# Side-chain changes in a minibinder against a DUF4440 protein

The target is a bacterial DUF4440 domain-containing protein.

Target sequence: MKRRGLLMGLMLAAGLAQAAPPAELLAQLKAQSDVWDQAIVRRDRAAIEANMADDFRQIDGRGNVETKASFVEGLVSPDLVIDPYTVEDFEVRVYGDTALLSGRTRMTGRYQGQAFKSHYRYIDIYVKRGGAWKIVSVQISRIPEP

Starting minibinder (79 residues): GRYRMKLTKVGSGLYEASEYDEDTGEEVASLPASYDDFDLEEAYRYADSIEDPEQAERIRRLVKSLNRFFRFVDADDDQ

Modelled complex:
């Protein structure tokens, strides 16, 4: 008798469900991101740099690539004022030693006397190296105003 | 005198970067730019084409200022 037994293994694709990241890690990364945002508003170079990998790159909303040094120099410039800001739609996804933090920000400030406002969605990529999570990349996409 | 850079919105998506003497108010350099058309490499090529080295350096500073500012402005928000 040759019934091809139902290879119920075909149905078990659901057995590949990903384990959720530990809640403590998600809270840690959220807190680390919040601390970095606060340091940026204060122009605290040491705190800004402490969160960043040496090989950090930013891709801005215009497609320009910036190194860590150039990114930090811009953020701590006395010509820049960033008003306190919050993050909306914050999400963390963890893939082993890589984490993707995303959110939306409505930022306001002044640069060299000119007021600006910006609404953007970002992705911040963190990598764990030597037991520490550091940001290695930022990419920004502008969200058009209606 | 002491020199300071200033950015001014002059129209929809249009900005002017300028450097002026704080003591006299005299503008010593300016560079208009459109957010939609700004190309960093082209802007530096323009600065490099300026024969007077002091003026070329002023324009390079204005290019750097515009580039930094355009990272913060909303492309679709003229306000």
């Amino acid at each position: 008798m040759k019934r091809r037994g139902l290879l119920m293994g075909l149905m078990l694709a659901a057995g590949l469900a990903q384990a959720a990241p530990p809640a403590e890690l998600l809270a840690q990364l959220k807190a680390q991101s919040d601390v970095w945002d606060q340091a940026i508003v204060r122009r605290d170079r040491a705190a800004i740099e402490a969160n960043m990998a040496d090989d950090f790159r930013q891709i801005d909303g215009r497609g320009n690539v910036e190194t860590k040094a150039s990114f930090v120099e811009g953020l701590v410039s006395p010509d820049l004022v960033i008003d306190p800001y919050t993050v909306e739609d914050f999400e963390v996804r963890v893939y082993g030693d890589t984490a993707l933090l995303s959110g939306r920000t409505r930022m306001t400030g002044r640069y060299q006397g000119q007021a600006f406002k910006s609404h953007y969605r970002y992705i911040d990529i963190y990598v764990k190296r030597g037991g520490a999570w550091k940001i290695v990349s930022v990419q920004i996409s502008r969200i058009p105003e209606p | 005198g002491r020199y300071r850079m200033k950015l001014t919105k002059v129209g929809s998506g249009l900005y002017e970067a300028s450097e002026y003497d704080e003591d006299t108010g005299e503008e010593v350099a300016s560079l208009p730019a459109s957010y939609d058309d700004f190309d960093l490499e082209e802007a530096y090529r323009y600065a490099d084409s300026i024969e007077d080295p002091e003026q070329a350096e002023r324009i390079r500073r204005l290019v750097k200022s515009l580039n930094r500012f355009f990272r913060f402005v909303d492309a679709d928000d003229d306000q």

All structures and binding effects described here are computed, not measured.

## 1. S65K

It seems from the prediction that the S65K variant binds far less strongly than the starting design, the initial reference. Binder S65, in helix 2, hydrogen-bonds to target Q112. With lysine, no reliable complex is obtained, so any steric explanation is tentative.

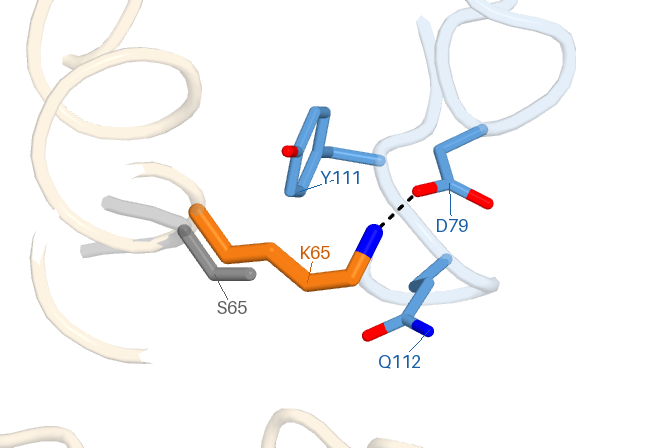
S65K near target D79, Y111 and Q112, with the old side chain gray, the new one orange and target residues blue. Only one of the repeated predictions is pictured each time, with dashes for its possible hydrogen bonds; the text counts only contacts that most of the models share.

## 2. M5R

When M5R is introduced, predicted binding improves greatly, and this variant becomes the reference. In strand 1, methionine only grazes target Q112, and arginine grazes Q112 and D79. Elsewhere, binder F72 reaches target M107 and binder Q79 reaches target F116. Attraction to the acidic D79 may help, but such faint contacts do not explain so large a gain.

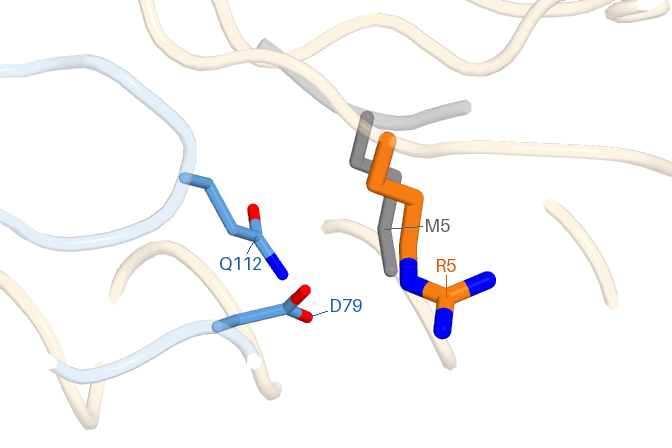
M5R near target D79 and Q112.

## 3. F72D

F72D appears to impair predicted binding severely. Binder F72, at the end of helix 2, rests against target L80, M107 and F116, and its backbone bonds to S118. The aspartate variant cannot be placed reliably, plausibly because a charge is costly on this nonpolar patch.

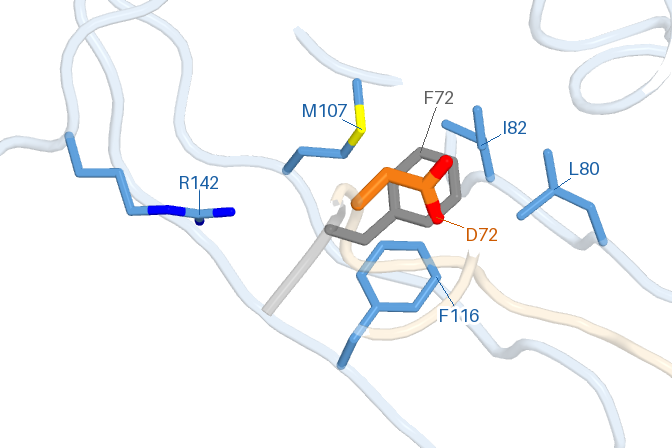
F72D laid onto the reference pose, with target L80, I82, M107, F116 and R142.

## 4. F69I

Modelled binding after F69I is weaker. Both side chains, in helix 2, meet target Y111, Q114 and F116, but binder R68 loses its packing against target E73, and binder Q79 leaves target F116. A flat ring may fit this aromatic surface better than a branched side chain.

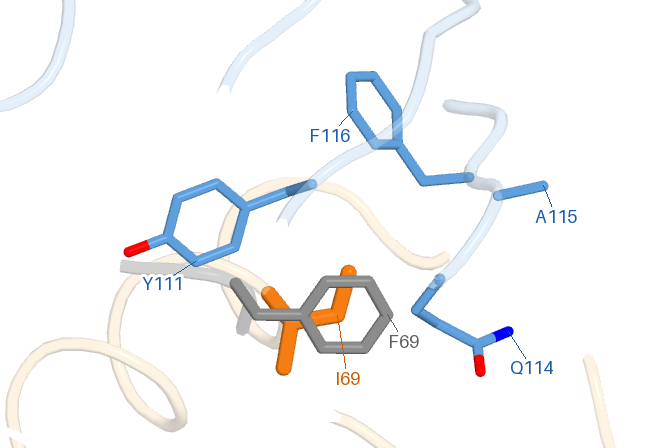
F69I with target Y111, Q114, A115 and F116.

## 5. R68F + D78A

It would seem that R68F + D78A leaves predicted affinity higher, and both changes are carried forward. In helix 2, phenylalanine gives up arginine's salt bridge to target E73, keeps G74 and Y111, and reaches L80. Binder loop position 78 has no persistent contact either way. Elsewhere, binder N67 gains a hydrogen bond to target N64. Nonpolar packing at 68 is a plausible cause, although neither change is tested alone.

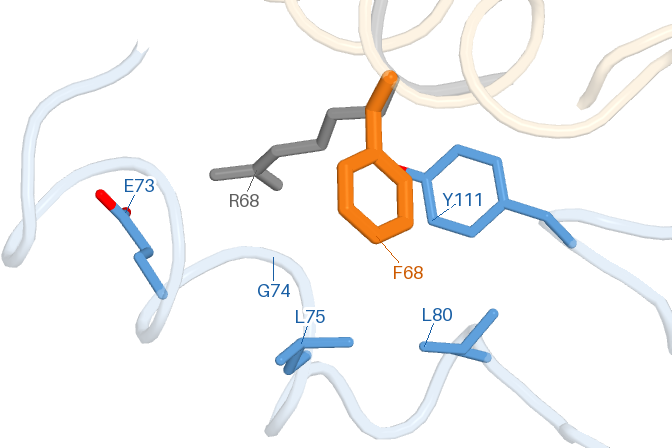
R68F with target E73, G74, L75, L80 and Y111.

## 6. L7I + F68Y

The L7I + F68Y variant seems, in the model, to bind less strongly than the reference. In strand 1, isoleucine keeps the backbone pairing with target Q112 but loses leucine's packing there and its bond to Q114. Tyrosine retains the ring's contacts and adds a hydrogen bond to the target G74 backbone, while binder N67 loses its bonds to target N64 and E66. An added hydrogen bond thus need not mean a better design.

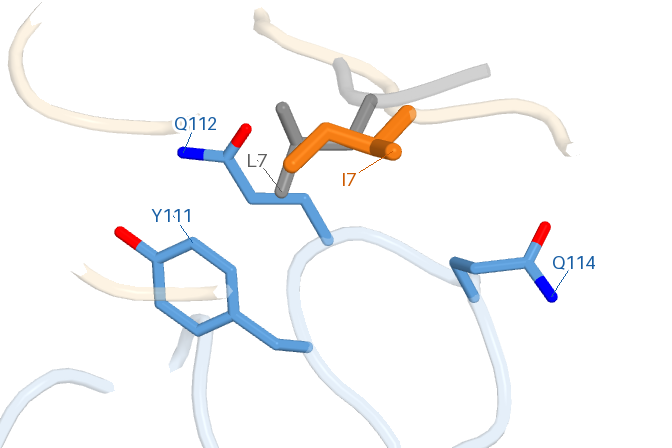
L7I with target Y111, Q112 and Q114.

## 7. S65E + F69M

When S65E + F69M is introduced, computed binding declines sharply. Glutamate hydrogen-bonds to target Y111 and Q112 but lies near the like-charged D79. Methionine keeps Y111 and loses Q114 and F116. Repulsion and reduced packing may both contribute.

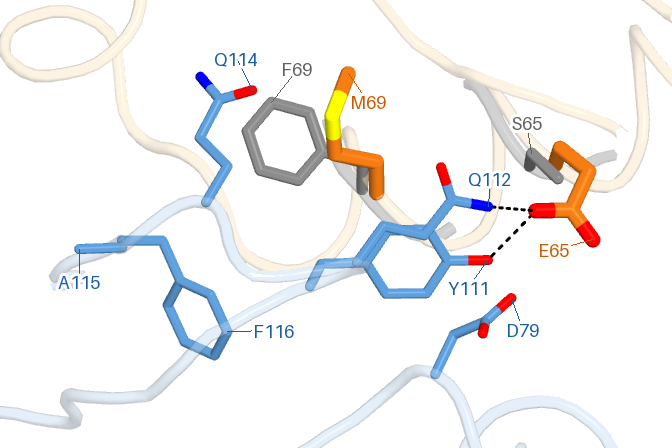
S65E + F69M with target D79, Y111, Q112, Q114 and F116.

## 8. F72L + V73Q

F72L + V73Q appears to improve predicted binding, and the pair enters the reference. Leucine keeps target F116 and the backbone bond to S118 but gives up L80, I82 and M107. In the following loop, glutamine retains valine's backbone bond to target R142, and newly lies against F116 and bonds to the K117 backbone. These additions may outweigh the lost packing, but the two effects are not separated.

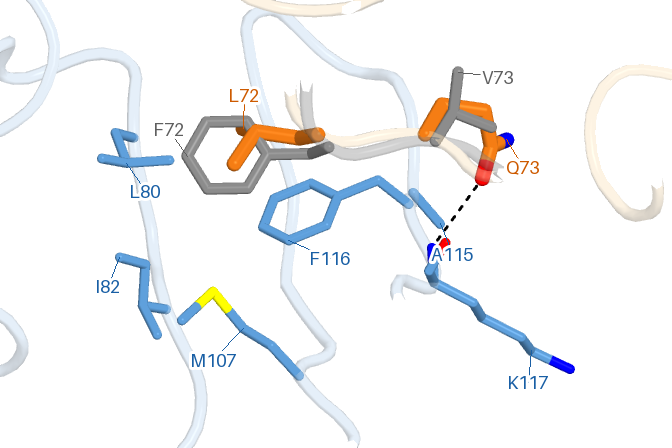
F72L + V73Q with target L80, I82, M107, F116 and K117.

## 9. T8V + F38M

Predicted binding after T8V + F38M is weaker. Position 8, in strand 1, only brushes target Q114 with either residue. Methionine at loop position 38 loses the backbone bond to target R62, as does binder Y35. New salt bridges, from binder R5 to target D79 and binder D36 to target R62, apparently fail to compensate.

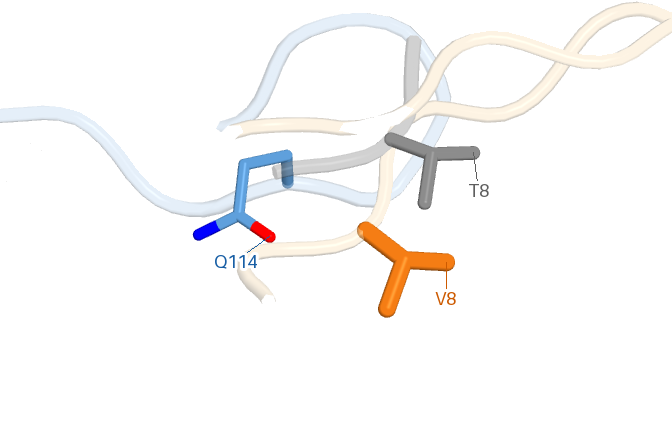
T8V near target Q114.

## 10. F68W + D74A

It would seem that F68W + D74A leaves modelled affinity lower. Tryptophan keeps target G74 and Y111 and trades L80 for F71 and L75. In the binder's last loop, alanine preserves the backbone pairing with target K117 but loses aspartate's packing there and its bond to the H119 backbone. Binder R71 and Q73 also release target R142. Removing a charge near the acidic target E145 seems insufficient to offset these shifts.

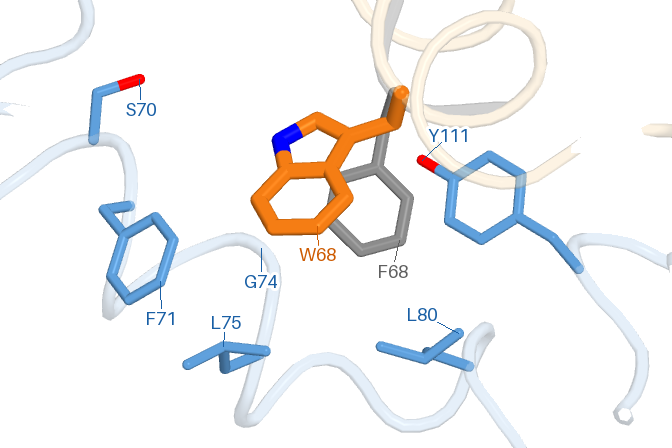
F68W with target F71, G74, L75, L80 and Y111.

## 11. L72R

The L72R variant is predicted to bind far less strongly than the reference. Arginine retains leucine's contacts with target F116 and S118, but binder L40 loses target N64, and binder N67 and R71 lose contacts with target E66. Together with F72D, this suggests that the site disfavors either charge.

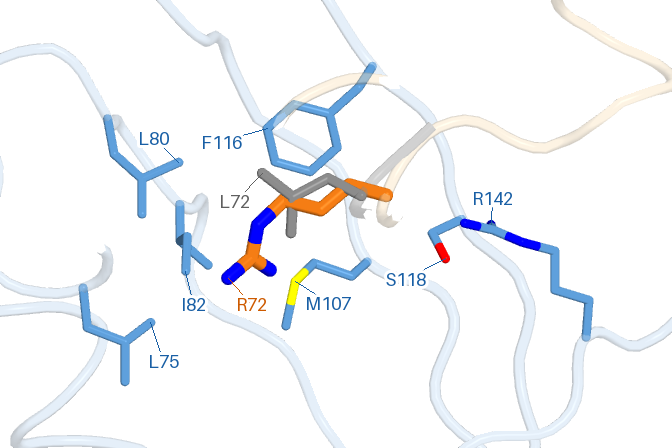
L72R with target L80, M107, F116, S118 and R142.

## 12. N67R + F70E

When N67R + F70E is introduced into helix 2, predicted binding falls steeply. Arginine makes no lasting contact where asparagine bonds to target N64 and E66. Glutamate stays against target R62 and bonds to it through the backbone, but loses phenylalanine's backbone bond to R142. Binder Y35 and F38 also release target R62. The charges look complementary, yet may disrupt the existing hydrogen-bond network.

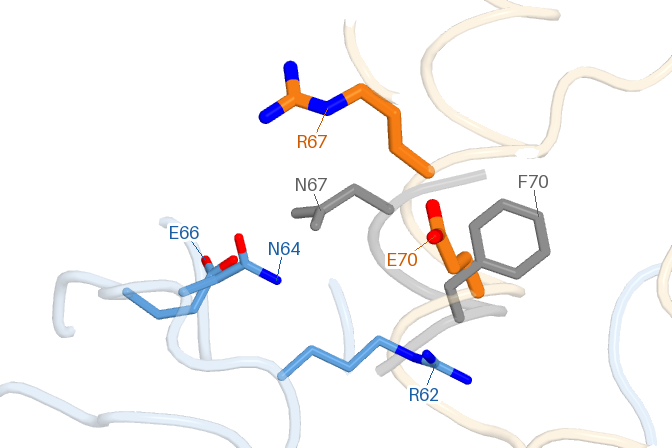
N67R + F70E with target R62, N64 and E66.

## 13. Q73V + D74K

Q73V + D74K appears to impair computed binding severely. Valine only skims target F116, K117 and S118, losing glutamine's hydrogen bonds. Lysine lies against target S118, Y120 and I140, without aspartate's bonds to K117 and H119. Binder F70 and R71 release target R142, suggesting that the whole segment is displaced.

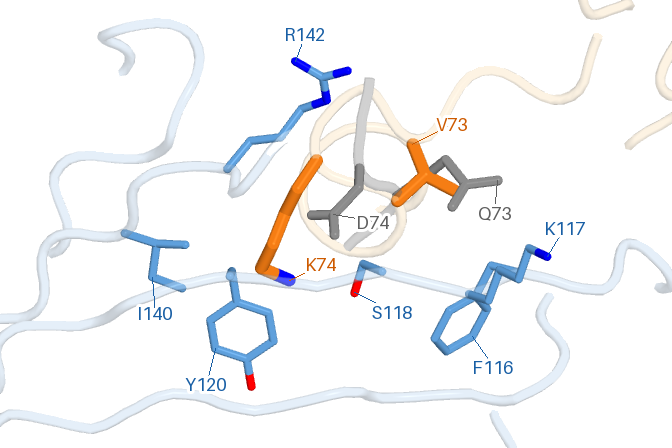
Q73V + D74K, with the reference binder laid onto the new pose, near target F116, K117, S118, Y120, I140 and R142.

## 14. Y35W

Predicted binding after Y35W is about the same, and the reference is kept. This loop residue retains its backbone bond to target R62 and exchanges a hydrogen bond to R142 for packing against it. Either aromatic side chain seems adequate.

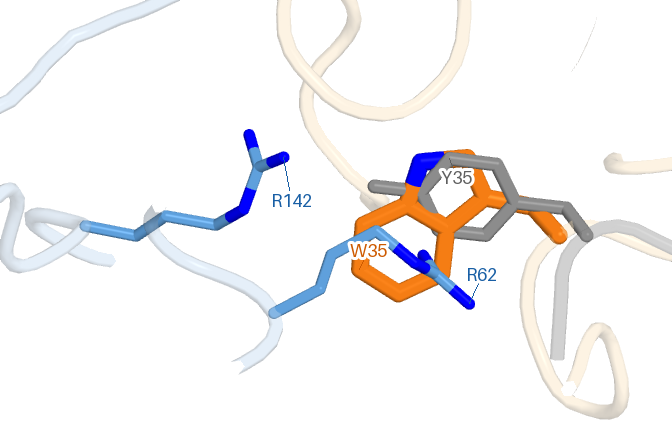
Y35W with target R62 and R142.

## 15. F68Y + Q73S

It would seem that F68Y + Q73S leaves predicted affinity lower. Tyrosine again bonds to the target G74 backbone, but here loses L80. Serine keeps the backbone bond to target R142 but is probably too short to reach F116 and K117 as glutamine does. Either loss could be responsible.

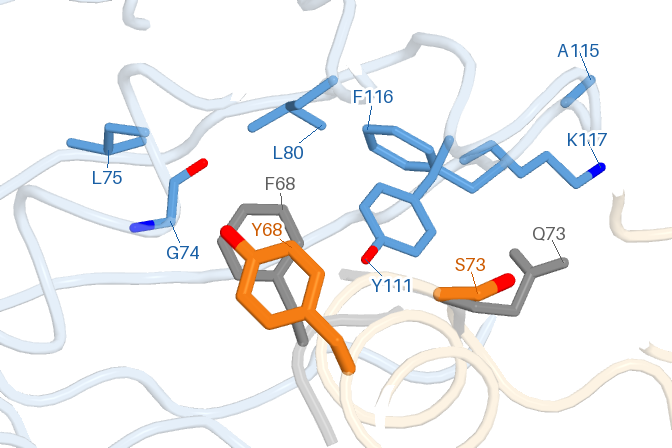
F68Y + Q73S with target G74, L80, Y111, F116 and K117.

## 16. F70P + D74T

It seems from the model that the F70P + D74T variant binds far less strongly than the reference. No dependable pose emerges to compare with binder F70 against target R62, or binder D74 along target K117 to H119. Proline may distort helix 2, although threonine could also contribute.

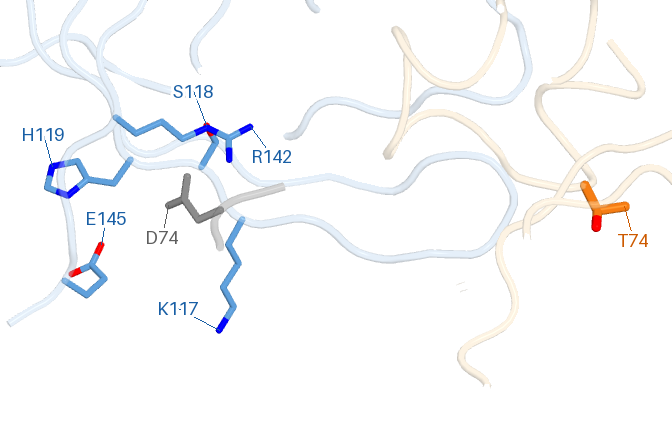
D74T laid onto the reference pose, with target K117, S118, H119, R142 and E145.

## 17. S65H

When S65H is introduced, predicted binding declines markedly. Histidine replaces serine's bond to target Q112 with one to Y111 and presses against both, while binder R5 gains a salt bridge to target D79. The added contacts do not explain the decline, but the lysine and glutamate variants also fare poorly, suggesting a preference for a small residue.

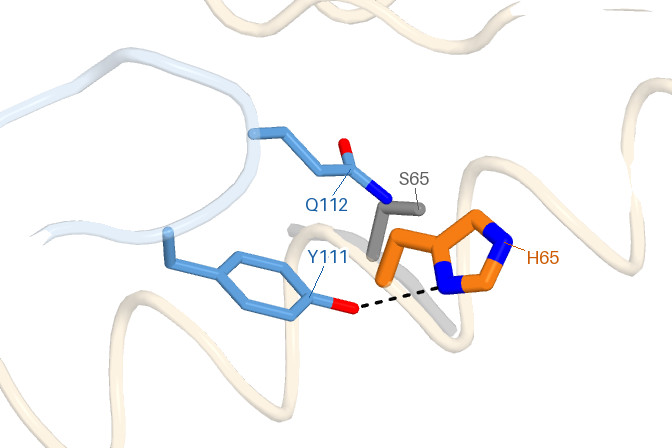
S65H with target Y111 and Q112.

## Final design and target preferences

The best design is variant 8, carrying M5R + R68F + F72L + V73Q + D78A. It has a confidently modelled interface and is predicted to bind far more strongly than the starting design.

Final sequence: GRYRRKLTKVGSGLYEASEYDEDTGEEVASLPASYDDFDLEEAYRYADSIEDPEQAERIRRLVKSLNFFFRLQDADDAQ

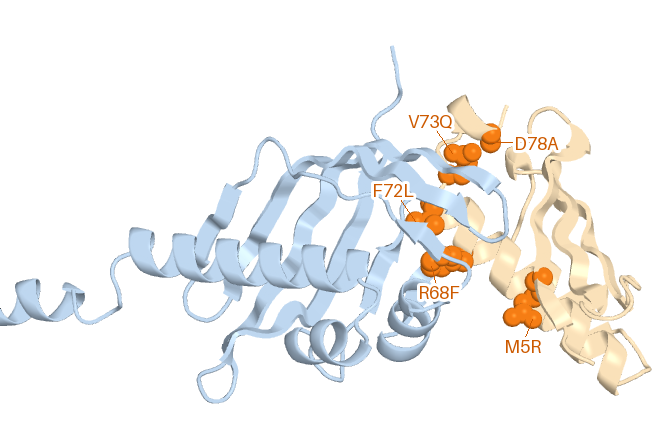
The final complex, with the target pale blue, the binder pale orange and side chains that differ from the start as orange spheres.

The predictions favor a nonpolar face on binder helix 2, with F68, F69 and L72 covering target G74, L80, Y111 and F116. Around it, they favor a small serine at 65 bonding to target Q112, asparagine at 67 for target N64 and E66, and Q73 and D74 along the target strand from F116 to H119. Binder L7 pairs with target Q112, while binder Y35, F38 and F70 engage target R62, and tryptophan is tolerated at 35. Binder R71 forms a salt bridge with target E66 but is never varied. Arginine is strongly favored over methionine at binder position 5, for reasons that remain unclear.

The clearest features to avoid are a charge at 72, a large residue at 65 and isoleucine at 69. Paired changes also argue, less directly, against tyrosine or tryptophan at 68, glutamate or proline at 70, and substitutions that cost the hydrogen bonds of 67, 73 and 74.